# Editing a minibinder against a YpoC-like protein

The target is a YpoC-like domain-containing protein from Bacillaceae.

Target sequence: MAKRSEEISRLLEEWENIKNHLNQLFQERDTKNASKWMEKGIGLFEQFLLWTNEGALTPNDSIPNHQLTYKPVNIDERLAFIKARPALYHSYRQLSELMVEQEKLFAKKNIVKKNV

Starting binder sequence: PSLEEELVKYYEKGYEILFAMKRGEYPEDADEFFRELIEFLEKIEPKTVSERLMAEDLYEVYEEFERLRQ

In silico complex, binder last:
């Protein structure tokens, strides 16, 4: 629990760093580099998804999303759109929404575990 | 082209116009483009989650255009 919470805190700090780069890259219309940073952000979200659900520490675990308890609504279609169009600014906005939603789910899980 | 592809094309140009305006530029076709965008959004029927989310984002792009316009 404490070890996982520290890992998620560092993940969220890295997400802030990725957002700062993406904000600038999209504003400069540098879509090639924006796509590369979006792939980093997508990977970070997938790790967050797994860690929230007590998944393995490796980013390549093959647990299907529909088996996860703490996941955003419509995650499969939403993530597929983002992965297909990583250079689109809409995809960055949607990834940002997924990250916020997952933060809320992580907080909800911690409340439930405290009360059990 | 599919509805999703049309939405993406509108988004790419709308976003291009918004960033130009944030740099202090006002593209000559901006007013016409956003008028056409709203007419398009009012006539479509989004069917998928992706289409609905894109359409919602495009309404926000339009609202930002209105704020930057005055």
């Amino acid at each position: 629990m404490a070890k996982r919470s520290e890992e998620i805190s560092r993940l969220l700090e890295e997400w802030e760093n990725i957002k700062n780069h993406l904000n600038q890259l999209f504003q400069e219309r540098d879509t090639k580099n924006a796509s590369k940073w979006m792939e980093k952000g997508i990977g970070l979200f997938e790790q967050f998804l797994l860690w929230t659900n007590e998944g393995a520490l490796t980013p390549n675990d093959s647990i299907p999303n529909h088996q996860l308890t703490y996941k955003p609504v419509n995650i499969d279609e939403r993530l597929a759109f983002i992965k297909a169009r990583p250079a689109l600014y809409h995809s960055y906005r949607q990834l940002s929404e997924l990250m916020v939603e997952q933060e809320k789910l992580f907080a909800k899980k911690n409340i439930v575990k405290k009360n059990v | 082209p599919s509805l999703e592809e049309e939405l993406v094309k509108y988004y790419e140009k709308g976003y291009e116009i918004l960033f130009a305006m944030k740099r202090g530029e006002y593209p000559e076709d901006a007013d016409e483009f956003f008028r056409e965008l709203i007419e398009f959004l009012e006539k479509i029927e989004p069917k998928t989650v992706s289409e609905r989310l894109m359409a919602e984002d495009l309404y926000e792009v339009y609202e930002e255009f209105e704020r930057l316009r005055q």

All structures and outcomes here are computed predictions, untested by experiment.

## 1. V8A, E12K, R23D and V49A

The mutant carrying V8A, E12K, R23D and V49A is predicted to bind far less strongly than the starting design, which remains the incumbent. In the binder's first helix, V8 rests against target F81, R85 and L88, E12 grazes target L88, and R23 lies near the like-charged target R29. In its third helix, V49 meets target N74 and E77. The mutant cannot be placed reliably. Shortening both valines may cost packing, but no edit is isolated.

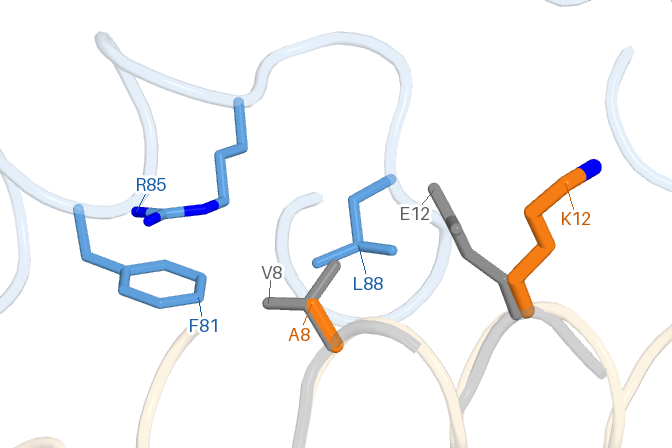
V8A and E12K laid onto the incumbent's pose near target F81, R85 and L88, with old side chains gray, new ones orange and target residues blue. Dashes in these pictures mark polar contacts in a single prediction; the text goes by what most predictions agree on, which may be fewer bonds.

## 2. E4L, V8Q, E12D and D57Y

E4L, V8Q, E12D and D57Y give what is expected to be a far poorer binder than the incumbent. Binder E4 forms a salt bridge with target R85, while D57, in the third helix, pairs with target R93 and hydrogen-bonds to target H90. Neither replacement is charged, which may help explain why no convincing complex emerges.

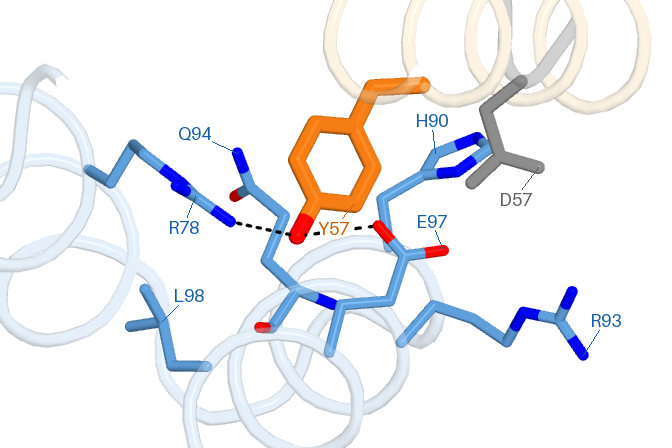
D57Y among target R78, H90, R93 and Q94.

## 3. L53V

It would seem that L53V leaves predicted affinity far lower. In the third helix, L53 lies against target R78 and Q94, whereas the mutant has no dependable placement. Valine is shorter and less suited to a helix, so it may fail to fill the same space.

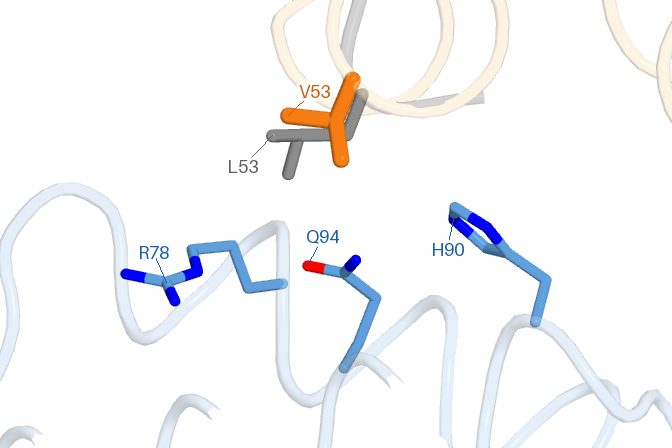
L53V beside target R78, H90 and Q94.

## 4. V49L and S50R

The binder is altered by V49L and S50R. Its modelled grip is thereby greatly loosened, and its position becomes uncertain. Both original residues hydrogen-bond through their backbones to target E77, and S50 also touches target F81. So close an approach plausibly leaves little room for longer side chains.

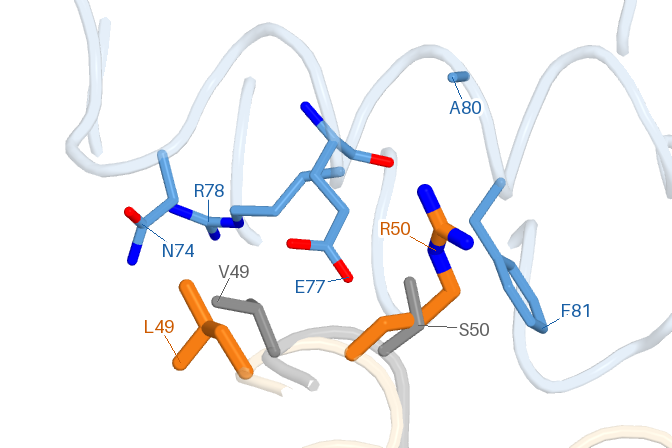
V49L and S50R laid onto the incumbent's pose near target N74, E77 and F81.

## 5. Y11R

The Y11R mutant is predicted to bind much less strongly. In the first helix, Y11 nestles against target L88, Y89 and H90. Arginine yields no trustworthy arrangement, perhaps because a positive charge suits this partly nonpolar, arginine-flanked patch poorly.

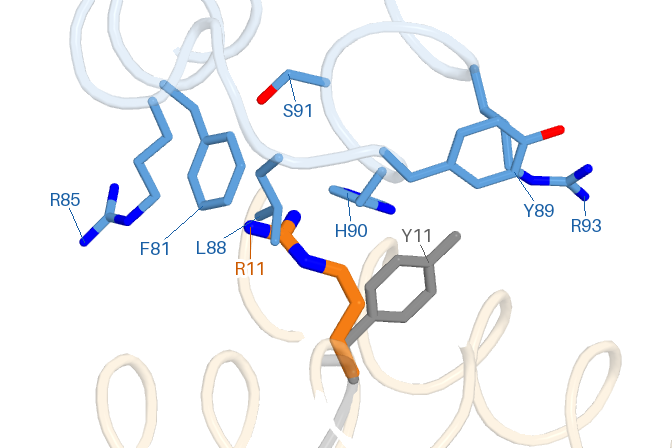
Y11R laid onto the incumbent's pose near target R85, L88, Y89, H90 and R93.

## 6. V8W, E12M, V49K and L53N

With V8W, E12M, V49K and L53N, the binder is expected to be far poorer than the incumbent, and its new contacts are unresolved. Tryptophan may crowd target F81 and L88, while lysine and asparagine replace nonpolar contacts around target E77 and R78. Their separate costs are unknown.

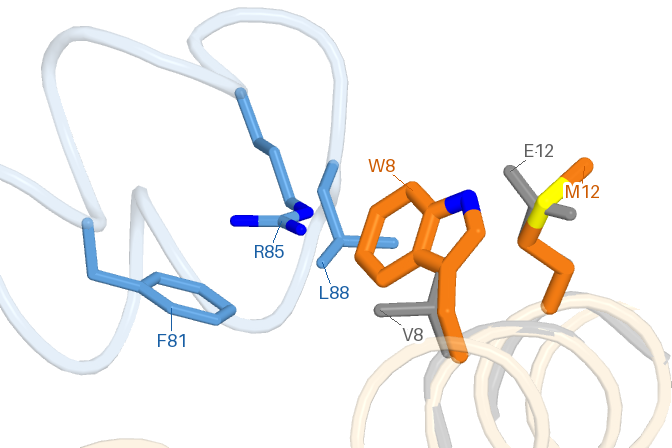
V8W and E12M laid onto the incumbent's pose near target F81, R85 and L88.

## 7. E4A and S50V

It would seem that E4A and S50V leave computed affinity much lower, with no credible bound structure. Alanine cannot keep the salt bridge to target R85, and branched valine may fit awkwardly where serine meets target E77 and F81. Either could account for the decline.

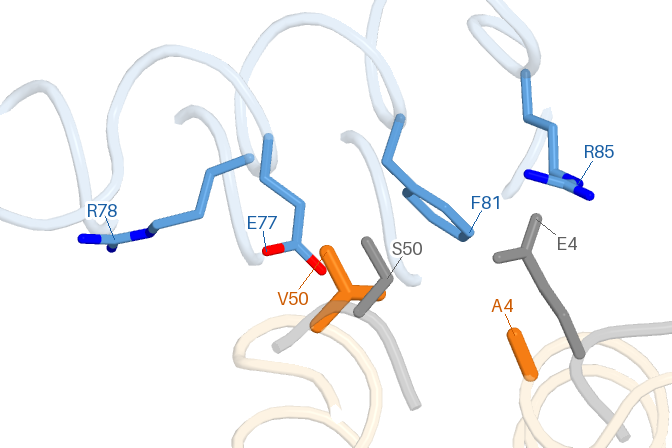
S50V and E4A with target E77, R78, F81 and R85.

## 8. D57L

The binder is altered by D57L. Its predicted grip is thereby sharply loosened, and no reliable complex remains. Leucine is close to aspartate in size but offers neither the hydrogen bond to target H90 nor the salt bridge to target R93. This single edit suggests that polar chemistry matters here.

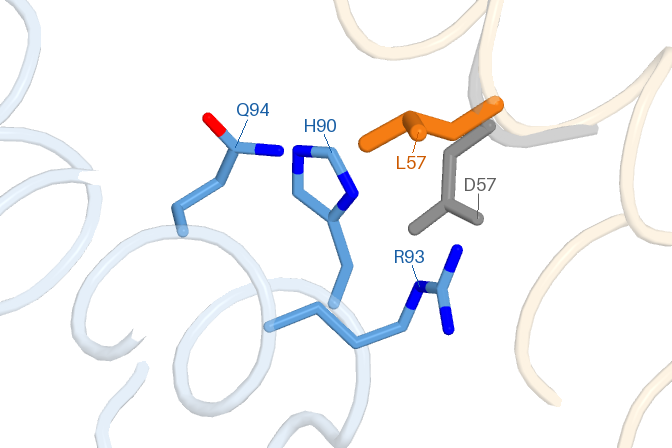
D57L laid onto the incumbent's pose near target H90, R93 and Q94.

## 9. M54Y

The M54Y mutant is expected to bind far less strongly. Flexible M54, in the third helix, fits against the rings of target F81 and H90. The mutant's placement is unclear, but a rigid, broader tyrosine may be too large for that space.

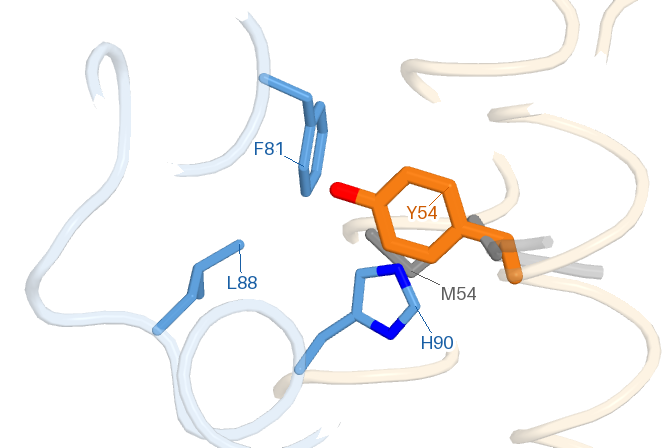
M54Y beside target F81, L88 and H90.

## 10. E4R, Y15L, F19E and D57L

E4R, Y15L, F19E and D57L make a far poorer predicted binder, without a settled position. Arginine puts a like charge beside target R85, and the first helix loses the rings with which Y15 touches target Y89 and F19 touches target Q27. Since D57L is very damaging alone, little can be concluded about its companions.

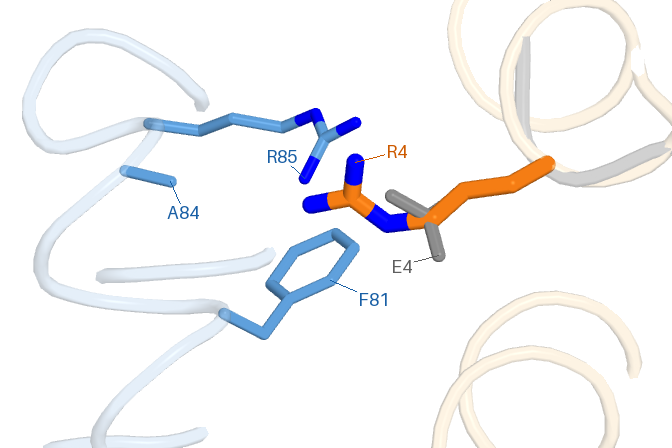
E4R laid onto the incumbent's pose near target F81, A84 and R85.

## 11. Y11L and M54Y

It would seem that Y11L and M54Y leave modelled affinity far lower. The pair removes a ring beside target Y89 and adds one beside target F81, giving no dependable structure. Y11L evidently does not rescue M54Y, though its own effect is unknown.

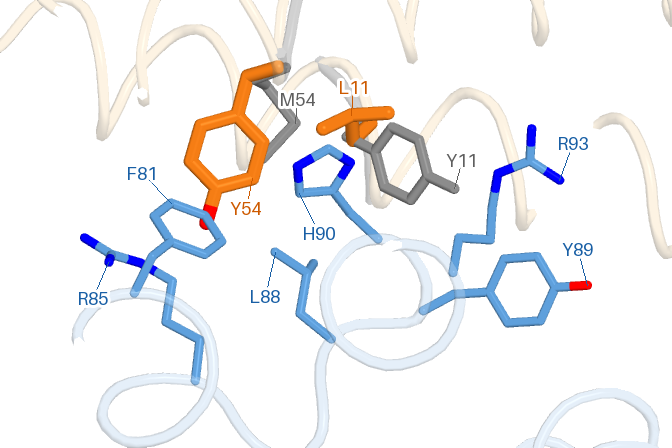
M54Y and Y11L laid onto the incumbent's pose near target F81, L88, Y89 and H90.

## 12. E12L, V49W, S50K and M54W

The binder is altered by E12L, V49W, S50K and M54W. Its computed grip is thereby greatly loosened, and its contacts cannot be assigned. The third-helix edits all add bulk where the incumbent lies close to target E77, F81 and H90, so crowding is a reasonable inference.

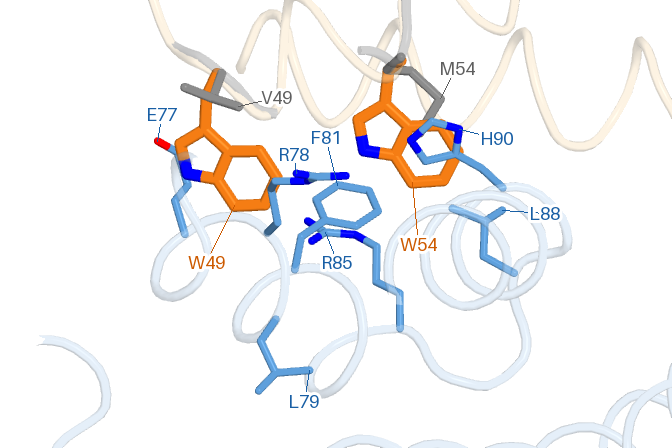
M54W and V49W laid onto the incumbent's pose near target E77, R78, F81 and H90.

## 13. M21L, E25K, S50D and D57E

The mutant carrying M21L, E25K, S50D and D57E is predicted to bind less strongly, and it sits differently on the target. Binder positions 21 and 25 make no lasting contact before or after. Position 50 leaves target E77 and F81 for a hydrogen bond to target Y89 and a salt bridge with target R93. Binder E57 gives up that arginine and hydrogen-bonds to the target backbone at Y89 and H90. Repulsion between binder D50 and target E77 may encourage the move.

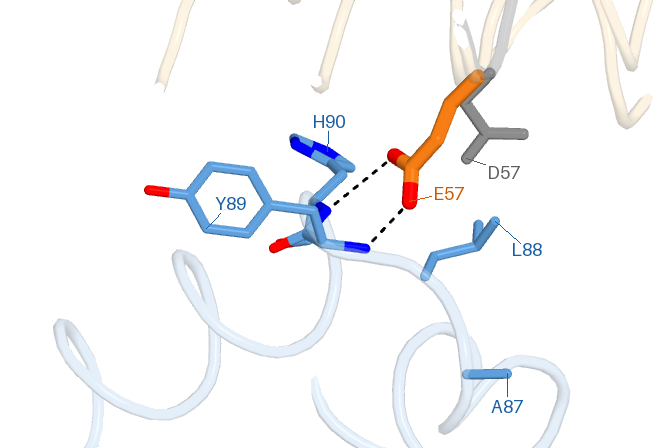
D57E near target L88, Y89 and H90, with the old binder laid onto the new pose.

## 14. M54S and D57S

With M54S and D57S, the binder is expected to be much poorer than the incumbent, and no clear binding mode appears. Serine is probably too small to fill the space by target F81 and H90, and it has no charge to offer target R93.

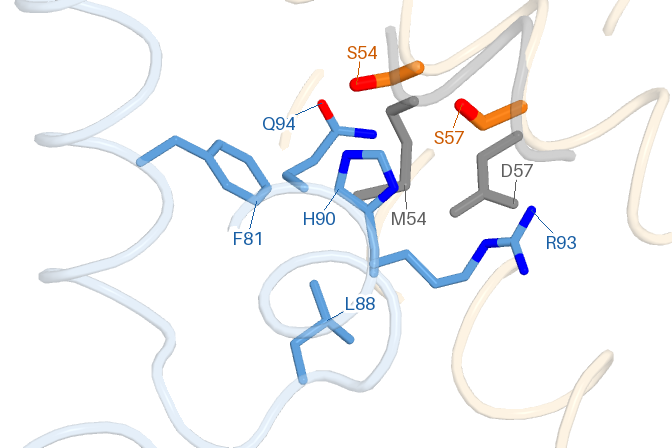
D57S and M54S laid onto the incumbent's pose near target F81, H90 and R93.

## 15. R23L, V49E, S50Q and E60V

It would seem that R23L, V49E, S50Q and E60V leave predicted affinity far lower, with the complex ill defined. V49E brings a like charge toward target E77, S50Q adds length nearby, and E60V removes a third-helix salt bridge to target R93. Any relief of repulsion near target R29 appears insufficient.

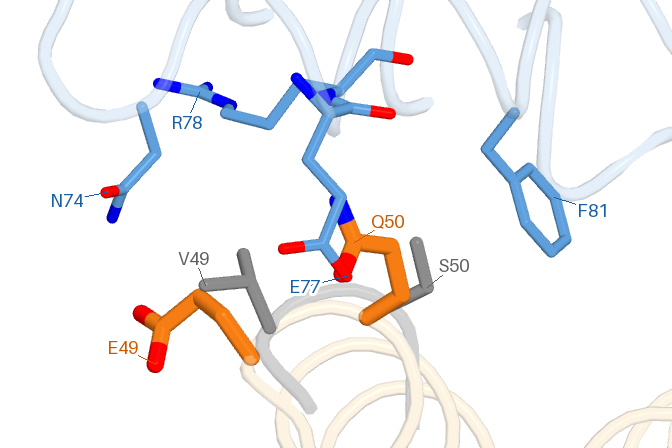
V49E and S50Q laid onto the incumbent's pose near target N74, E77, R78 and F81.

## 16. S50P

The binder is altered by S50P. Its modelled grip is thereby tightened, and this mutant replaces the starting design as the incumbent. Proline rests against target E77 and F81, although the hydrogen bonds from binder positions 49 and 50 to E77 disappear. Binder E12 gains contact with target L88, while binder E16 loses its salt bridge to target R29. Those hydrogen bonds thus seem dispensable. A compact ring may fit the surface better, and proline is often well accommodated near the start of a helix.

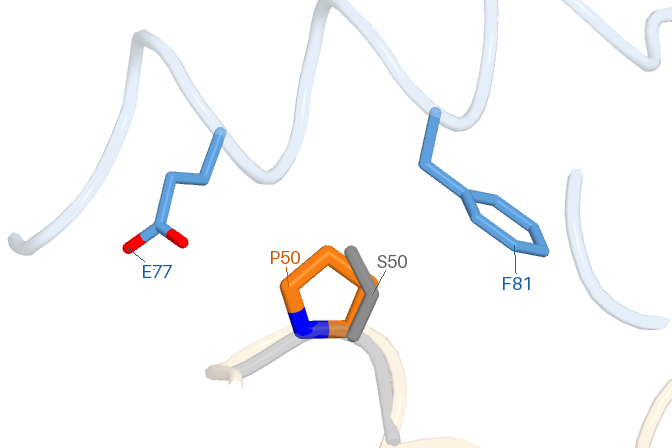
S50P beside target E77 and F81.

## 17. V49L

The V49L mutant, which retains P50, is predicted to bind far less strongly, so the incumbent stands. Valine touches target N74, E77 and R78, whereas leucine loses E77. Both are nonpolar, which points to shape as the important difference, although this modest change in contacts hardly explains so large a drop.

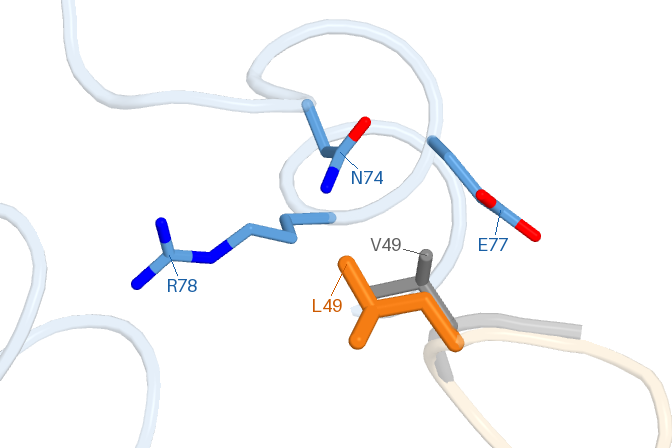
V49L beside target N74, E77 and R78.

## 18. Y11N and M54L

Y11N and M54L give a better predicted binder, and both join S50P in the new incumbent. Binder N11 keeps contact with target H90 but loses target L88 and Y89, while L54 meets target F81 and H90 as methionine does. Elsewhere, binder E5 and E16 gain salt bridges to target R85 and R29, respectively, and binder Y15 settles against target R93. Packing is lost between binder V49 and target R78, and between binder D57 and target R93. Leucine may fill its site with less flexibility than methionine, but neither edit can be credited alone.

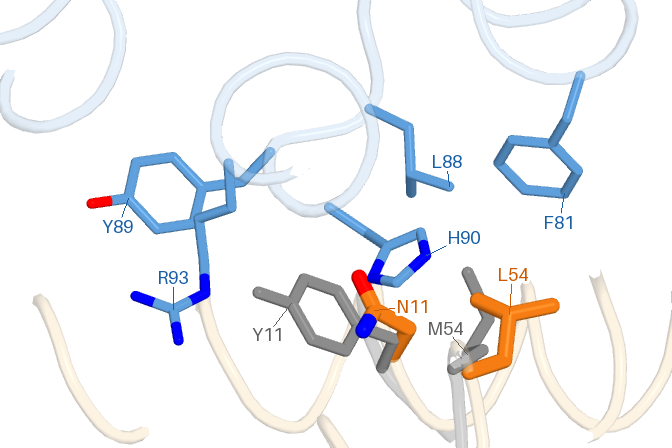
Y11N and M54L with target F81, L88, Y89, H90 and R93.

## 19. N11Y, G14A, Y15I and L18V

It would seem that N11Y, G14A, Y15I and L18V leave computed affinity higher, and all are kept. The restored Y11 again spans target L88, Y89 and H90. Binder I15 still touches target Y89 but lacks tyrosine's packing and hydrogen bond with target R93. Binder V49 and D57 recover their packing against target R78 and R93, respectively. Positions 14 and 18 make no persistent target contact, though alanine in place of glycine may steady the first helix. The contributions cannot be separated.

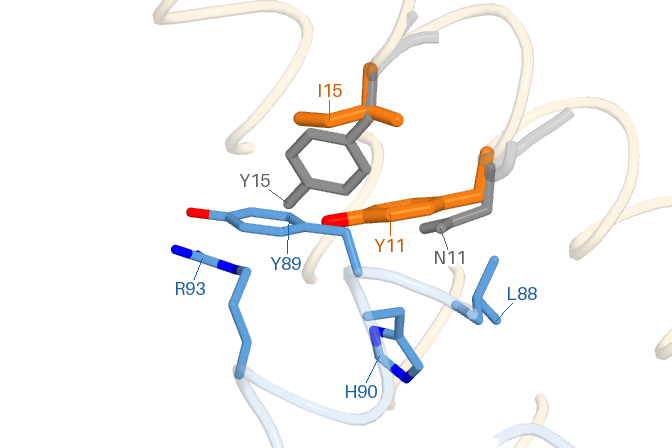
N11Y and Y15I with target L88, Y89, H90 and R93.

## What the target asks of a binder

The best design overall is mutant 19, which differs from the start by G14A, Y15I, L18V, S50P and M54L. It is predicted to bind far better than the starting design, and its interface is modelled with confidence.

Final binder sequence: PSLEEELVKYYEKAIEIVFAMKRGEYPEDADEFFRELIEFLEKIEPKTVPERLLAEDLYEVYEEFERLRQ

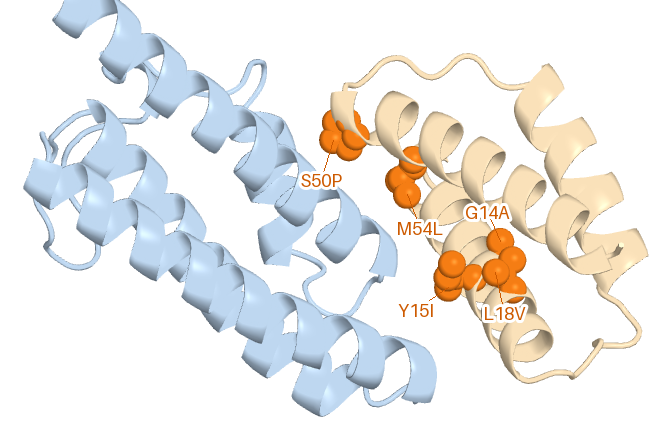
The whole final complex, with the target pale blue, the binder pale orange and side chains that differ from the start as orange spheres.

The predictions favor closely fitted nonpolar side chains on the binder's third helix: valine at 49 against target N74, E77 and R78, proline at 50 against target E77 and F81, leucine at 53 against target R78 and Q94, and leucine or methionine at 54 against target F81 and H90. On the first helix, the best design covers the target's F81, L88, Y89 and H90 with V8, Y11 and I15, while F19 reaches target F26, Q27 and Y89. Tyrosine suits position 11, although asparagine is tolerated alongside L54.

Around this packing, the predictions favor acidic residues facing the target's arginines. Aspartate at 57, which engages target H90 and R93, has the clearest support. Binder E4, E16 and E60 pair with target R85, R29 and R93, respectively, but their individual worth is not established.

The single edits argue against lengthening V49 to leucine, shortening L53 to valine, placing an aromatic ring at 54, making 57 nonpolar or putting arginine at 11. Combined edits also caution, less firmly, against long or charged side chains at 49 and 50 and against replacing V8.